Interviewer: What is the target?

Designer: A eukaryotic protein containing a pyrroline-5-carboxylate reductase catalytic N-terminal domain.

Interviewer: And the site?

Designer: A largely hydrophobic strand with its neighbouring loops and helices, met by the binder's strands and first helix. All structures and binding outcomes here are computational estimates, and none has been measured.

Interviewer: The target sequence is MSVADAIKNTDVIIVAVPSVHDDAGIKTVADSLLGPNAAGKVIIDTTNPLNSYPNLEVRWREGTSAGEVLAAALPNSVVYKAFNTVGVEHMSHPDGSLITGQQLSMLFCGGPERLEEVEEVISAVGFDPAYVGPIRYARNLEAMAELWLHLGVPGAGTAHKWGRNFHFQALRKPPQ

The starting binder, our first incumbent, is MNRLEIVLYQVVEGFIILYARPPRGRRREPIVMPADPRSVAYALGLGLIPPELREELERAARRLR

The predicted pose of the binder on its target:
């Protein structure tokens, strides 16, 4: 059995690959993990391309990002980036005392094709989907993940430490 | 609600493919990871996968050594 056979009857694939640090690594994920069977599917990139503790810094600095490199490597897929700016505590057991009457936000980018399918996945996980734009914004979400780690992880970077019990929430009025 | 209900998994060509139950009868939405202990730990750290699967997934990853 191949990966192709295993995923042929799926519409949306969540890619859970540990930190990938360069374009070659991303292309290897695209080629060996998904190959031609990514065609026609939605791919959700969950990665944060961080260097080692204690720096934990995003490595893509030339006007691109891991998410953008992955999307370029999968031209026949619809690529999104999601699930990368929330600590595991809130992914598993959100602290409902942080905000009354709202689900915690999940900022995500990509597409914009098949946006509703990705929103349904994010909602099913238990978050309020907060679309920020096409895959160009992966660089911003990856930078937010770095900020999250520097605020939350002792010894990481030089940010003021908040501890791990916080969340980046998008407060917005619905369009009229 | 902050976890996908995993209904089965397969080990295929050095990857673990987890199949989640979709909320509205949609096709399964797989989570795909390399079949090694570091990748299993990463995927569990996302918080999308029931933690009780850790030992089973780690065992599956070791078989490909």
């Amino acid at each position: 059995m191949s990966v192709a056979d295993a995923i042929k009857n799926t519409d949306v694939i969540i890619v859970a690959v540990p930190s990938v640090h360069d374009d070659a690594g991303i292309k290897t994920v695209a080629d060996s993990l998904l190959g031609p069977n990514a065609a026609g599917k939605v791919i959700i990139d969950t990665t944060n391309p961080l260097n080692s503790y204690p720096n934990l810094e995003v490595r893509w600095r030339e006007g691109t990002s891991a998410g953008e490199v992955l999307a370029a490597a999968l031209p026949n897929s619809v690529v999104y980036k999601a699930f990368n700016t929330v600590g595991v505590e809130h992914m598993s057991h959100p602290d409902g005392s942080l905000i009354t009457g709202q689900q915690l936000s999940m900022l995500f980018c990509g597409g914009p094709e098949r946006l509703e399918e990705v929103e349904e996945v994010i909602s099913a996980v238990g978050f309020d989907p907060a679309y920020v734009g096409p895959i160009r914004y992966a660089r911003n979400l990856e930078a937010m993940a770095e900020l999250w780690l520097h605020l939350g992880v002792p010894g990481a970077g030089t940010a003021h430490k908040w501890g791990r019990n916080f969340h980046f929430q998008a407060l917005r009025k619905p369009p009229q | 609600m902050n976890r996908l209900e995993i209904v089965l998994y397969q080990v295929v060509e050095g990857f673990i493919i987890l199949y989640a139950r979709p909320p509205r009868g949609r096709r399964r939405e797989p989570i795909v990871m390399p079949a090694d202990p570091r990748s299993v730990a990463y995927a569990l750290g996302l918080g999308l996968i029931p933690p009780e699967l850790r030992e089973e997934l780690e065992r599956a990853a070791r078989r490909l050594r």

Each trial edits the incumbent. What happens with V to T at position 11?

Designer: The modelled interface deteriorates, and no reliable pose emerges. Binder V11, in the first strand, has no lasting target contact, so contacts don't explain this. We keep the starting design.

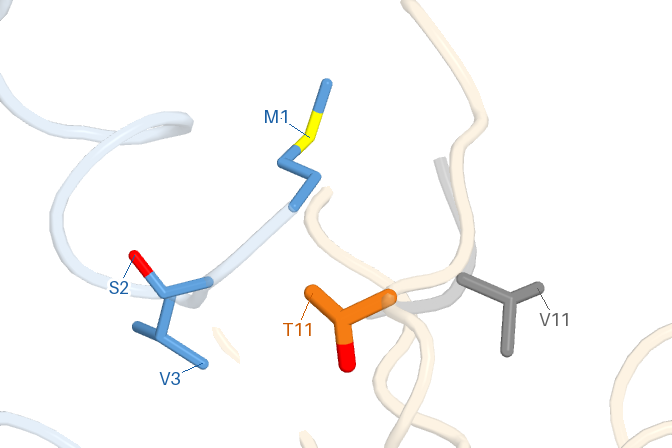
V to T at position 11, laid onto the earlier pose near target M1, S2 and V3, with the old side chain gray, the new one orange and target residues blue. Throughout, dashed lines are the polar contacts of just the one model drawn; the text follows the consensus of the predictions, so the two can differ.

Interviewer: Next, M to L at position 1, L to R at 4 and E to H at 13?

Designer: Computed binding goes down, leaving the pose uncertain and the incumbent in place. Among these binder loop residues, M1 and L4 only graze the target, while E13 lies against target S2 and V3 and hydrogen-bonds to the V3 backbone. No single edit can be blamed.

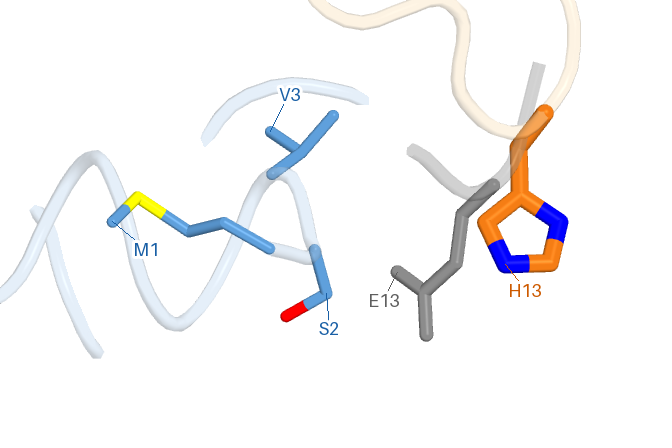
E to H at position 13, with target M1, S2 and V3.

Interviewer: P to I at position 30?

Designer: The modelled interaction gets much stronger, making this the incumbent. In the binder's third strand, P30 rests on target T10 and I13 and pairs with the I14 backbone. Isoleucine keeps those contacts, reaches target I7 and adds backbone pairing with target V12. Binder R28 also pairs with target D11. Proline lacks a backbone NH, so replacing it probably lets the strand pairing extend.

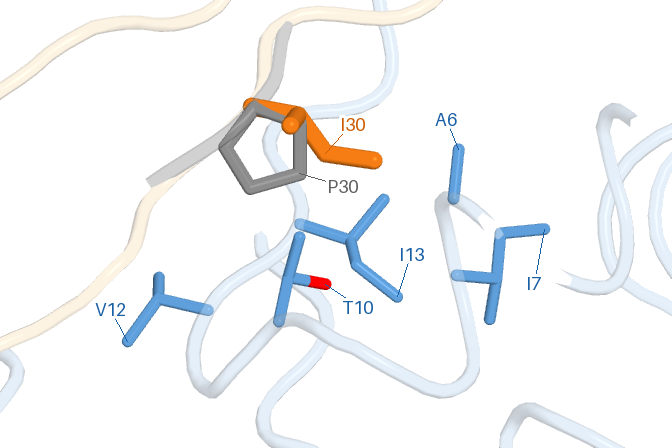
P to I at position 30, with target A6, I7, T10, V12 and I13.

Interviewer: R to W at position 3, with L to I at 44?

Designer: Computed binding drops, so neither is kept. Binder loop residue 3 trades a backbone hydrogen bond with target A124 for packing on target S92, and helix residue 44 loses its faint touch on target V88. Either edit could be responsible.

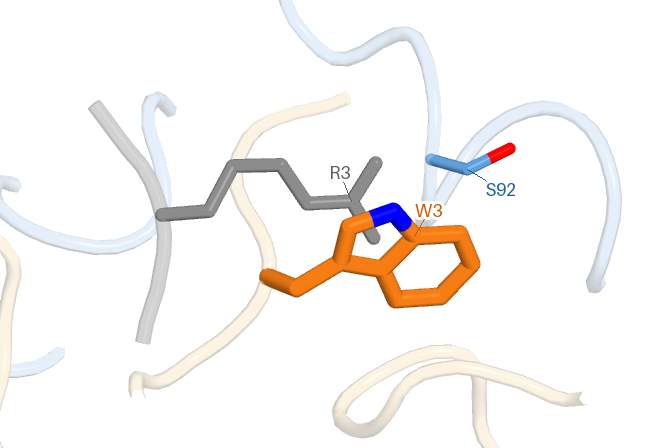
R to W at position 3 beside target S92, with the old binder laid onto the new pose.

Interviewer: I to K at position 31?

Designer: The modelled interface deteriorates sharply, with no dependable pose, and the incumbent stays. Binder I31, in the third strand, sits against target I14. Lysine plausibly puts a charge where a hydrophobic partner is needed.

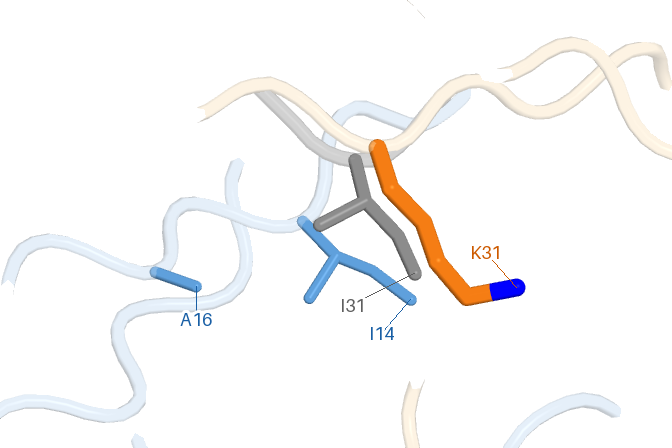
I to K at position 31, with target I14 and A16.

Interviewer: E to G at position 13?

Designer: Computed binding is essentially unchanged, and we retain glutamate. Glycine gives up the packing on target S2 and V3 and the hydrogen bond, while binder V12 picks up contact with target V3. The glutamate's contacts seem dispensable.

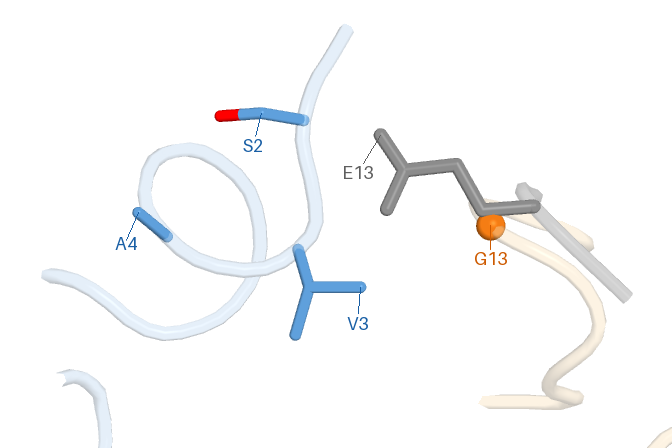
E to G at position 13, with target S2, V3 and A4.

Interviewer: G to F at position 47?

Designer: The modelled interaction gets weaker, so glycine stays. In this binder loop it brushes target V88, M91 and S92. Phenylalanine reaches target V125, but binder Y42 loses target V17 and P18, and binder L48 loses target F83. The ring may displace its neighbours.

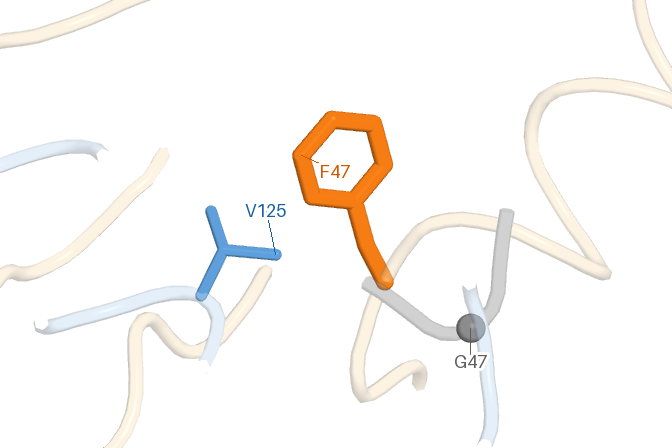
G to F at position 47 beside target V125, with the old binder laid onto the new pose.

Interviewer: N to S at position 2, P to V at 22 and G to S at 25?

Designer: The modelled interface improves, and all three loop edits enter the incumbent. Binder residue 2 still only skims the target. Residue 22 goes from grazing target A124 to nestling against E120, V121 and A124 on that helix, and the hydroxyl-bearing binder S25 gains a hydrogen bond to target E120. Both changes could help, but neither is isolated.

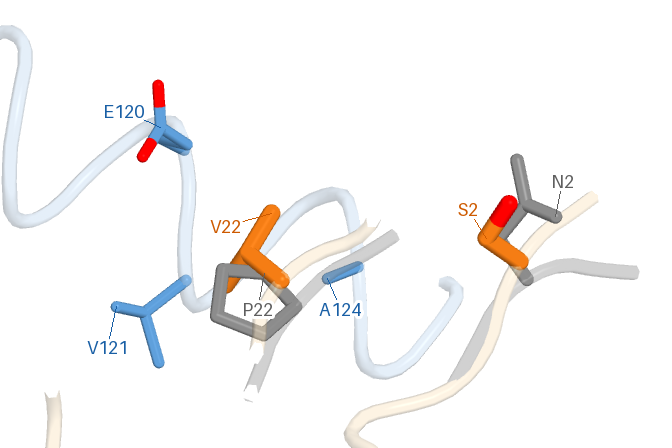
N to S at position 2 and P to V at 22, with target E120, V121 and A124.

Interviewer: Q to M at position 10, R to K at 28 and I to F at 30?

Designer: Computed binding falls steeply, and the edits are discarded. Binder M10 loses glutamine's hydrogen bond to the target M1 backbone, while K28 preserves arginine's backbone bonds. Binder F30 keeps the strand pairing but loses target I13. The ring may fit poorly, though the blame could be shared.

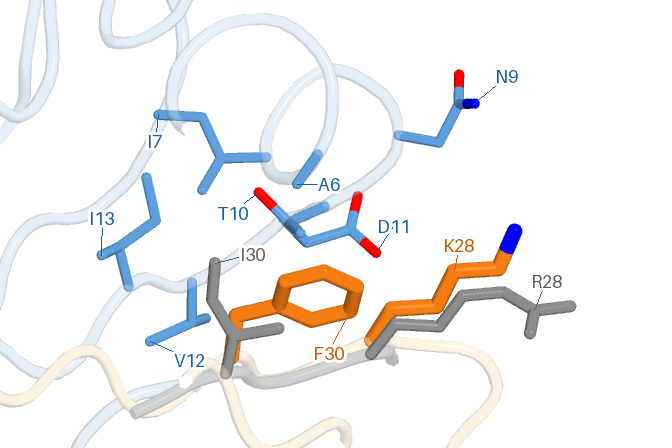
I to F at position 30 and R to K at 28, with target A6, I7 and N9 through I13.

Interviewer: E to H at position 13, with L to N at 46?

Designer: The modelled interaction becomes much weaker, so the incumbent holds. Binder H13 makes no lasting contact. In the binder's helix, L46 lies against target A16 and T46, whereas asparagine makes only glancing contacts, and binder Y42 loses a hydrogen bond to target T46. Since glycine is tolerated at 13, I suspect the loss of leucine, but histidine could do its own harm.

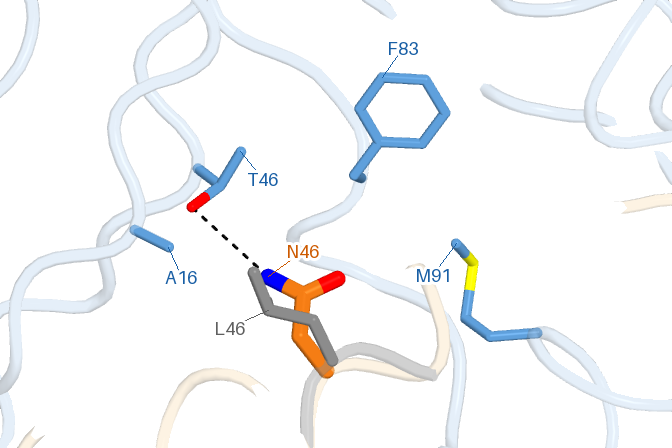
L to N at position 46, with target A16, T46, F83 and M91.

Interviewer: V to L at position 7, S to G at 25 and I to P at 30?

Designer: Computed binding goes down, and none is kept. Binder residue 7 stays clear of the target, and G25 loses the bond to target E120. Binder P30 gives up target I7, I13 and the V12 backbone pairing. That fits the earlier gain from isoleucine, though the edits aren't separated here.

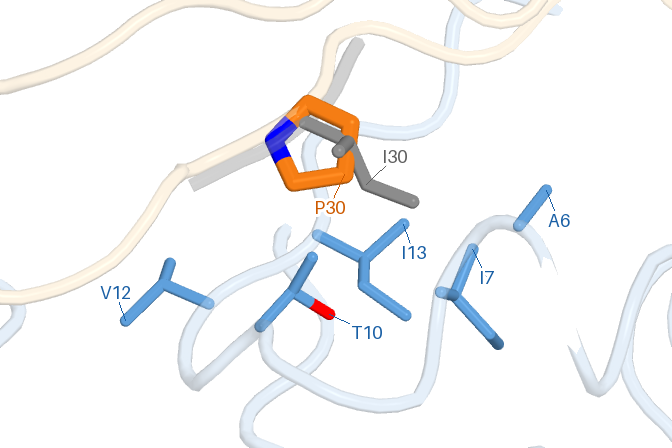
I to P at position 30, with target A6, I7, T10, V12 and I13.

Interviewer: R to W at position 3, with V to I at 32?

Designer: The modelled interaction gets stronger, and the pair joins the incumbent. Binder I32 retains valine's backbone pairing with target I14 and A16 and its contact with L33, and the longer side chain adds target V15. Binder W3 loses the backbone bond to target A124 and merely brushes that helix. Packing at 32 is the likelier explanation, but it isn't tested alone.

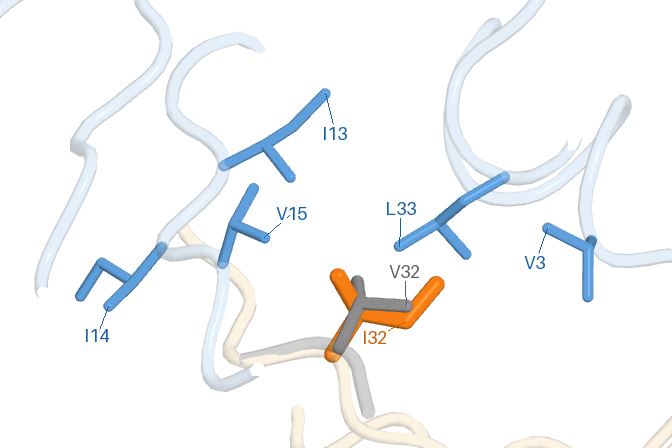
V to I at position 32, with target V3, I13, I14, V15 and L33.

Interviewer: Y to R at position 42?

Designer: The modelled interface deteriorates, so tyrosine remains. From the binder's helix, Y42 covers target A16, V17 and P18 and hydrogen-bonds to target T46. Arginine offers only a bond to the target V17 backbone. This loop seems to suit a flat ring with a polar tip.

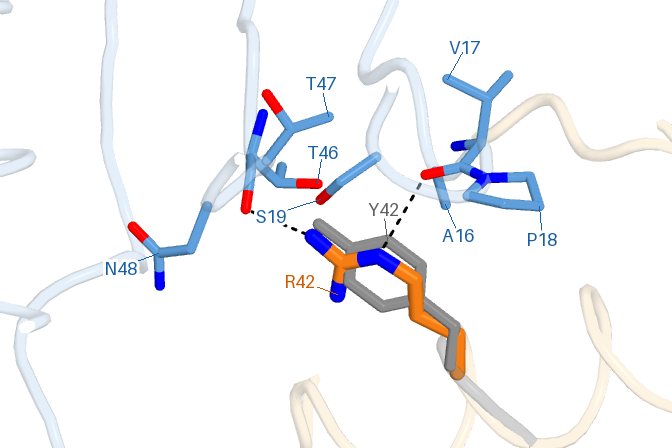
Y to R at position 42, with target A16 through S19 and T46 through N48.

Interviewer: V to P at position 12, with P to E at 51?

Designer: Computed binding drops sharply, and the incumbent stands. Binder residue 12 shifts from target S2 to V3, while 51, in the second helix, stays out of contact. Those contacts explain little, though proline might distort the binder's first strand.

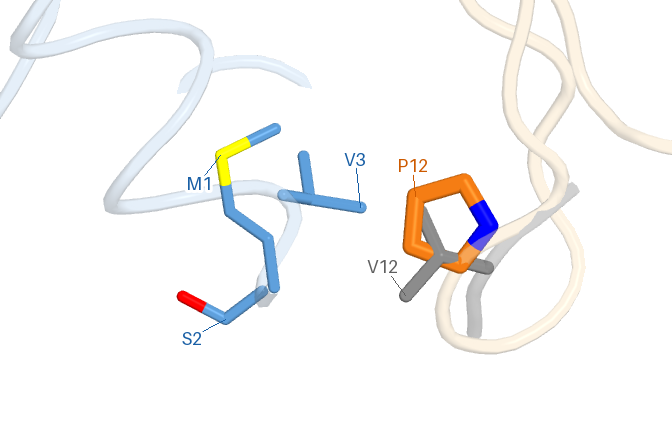
V to P at position 12, with target M1, S2 and V3.

Interviewer: Y to F at position 9, V to P at 12 and Y to R at 42?

Designer: The modelled interaction gets far weaker, with no trustworthy pose, so we drop them. Binder Y9 has no stable target contact to lose. Arginine at 42 is already unfavorable alone, and proline at 12 may compound that.

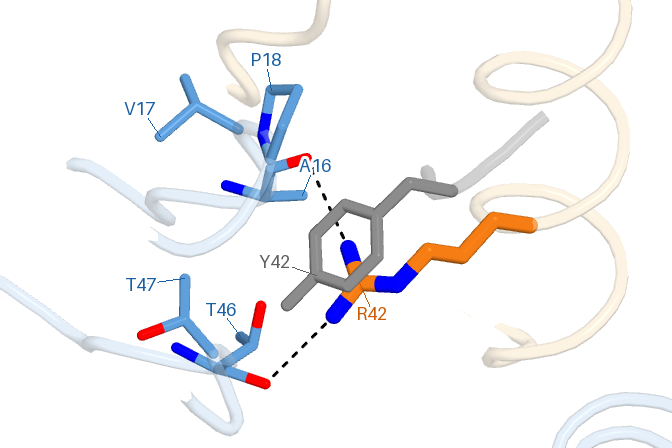
Y to R at position 42, with target A16, V17, P18, T46 and T47.

Interviewer: R to K at position 27, with G to V at 47?

Designer: The modelled interface deteriorates greatly, and neither carries forward. Binder loop residue 27 stays near positively charged target R114 but loses its salt bridge to target E117. Binder V47 meets target M91, while neighbouring binder L48 loses target V125. The missing salt bridge, crowding at 47, or both could be responsible.

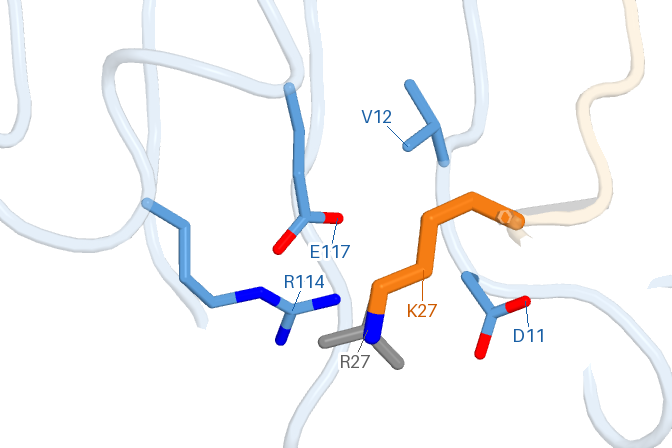
R to K at position 27, with target D11, V12, R114 and E117.

Interviewer: Which design is best overall?

Designer: The one with S2, W3, V22, S25, I30 and I32. Its computed binding is far above the start's, and its interface is confidently predicted.

Its sequence is MSWLEIVLYQVVEGFIILYARVPRSRRREIIIMPADPRSVAYALGLGLIPPELREELERAARRLR

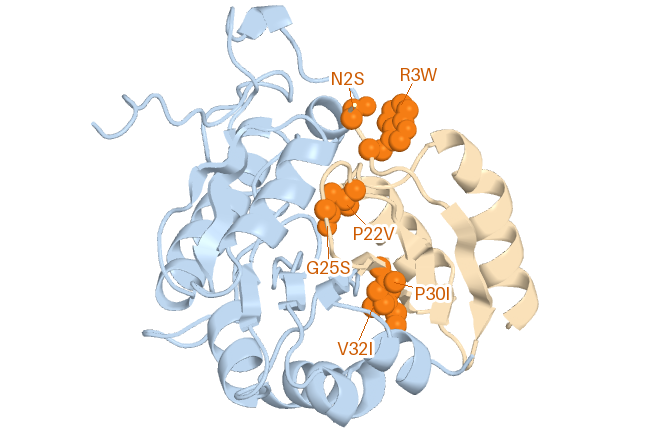
The final complex, with the target pale blue, the binder pale orange and side chains that differ from the start as orange spheres.

Interviewer: So what does this target want?

Designer: The predictions favor a binder strand that pairs along target D11 to A16, with isoleucine at binder 30 and a hydrophobic side chain at 31. They also favor binder Y42 over the target's A16 to P18 loop, and room left by binder G47. Evidence from combined edits supports binder I32 and L46 for hydrophobic packing, V22 and S25 near target E120, and R27 opposite target E117. On the binder, the predictions argue against proline at 30, lysine at 31, arginine at 42, bulk at 47, threonine at 11 and, less certainly, proline at 12.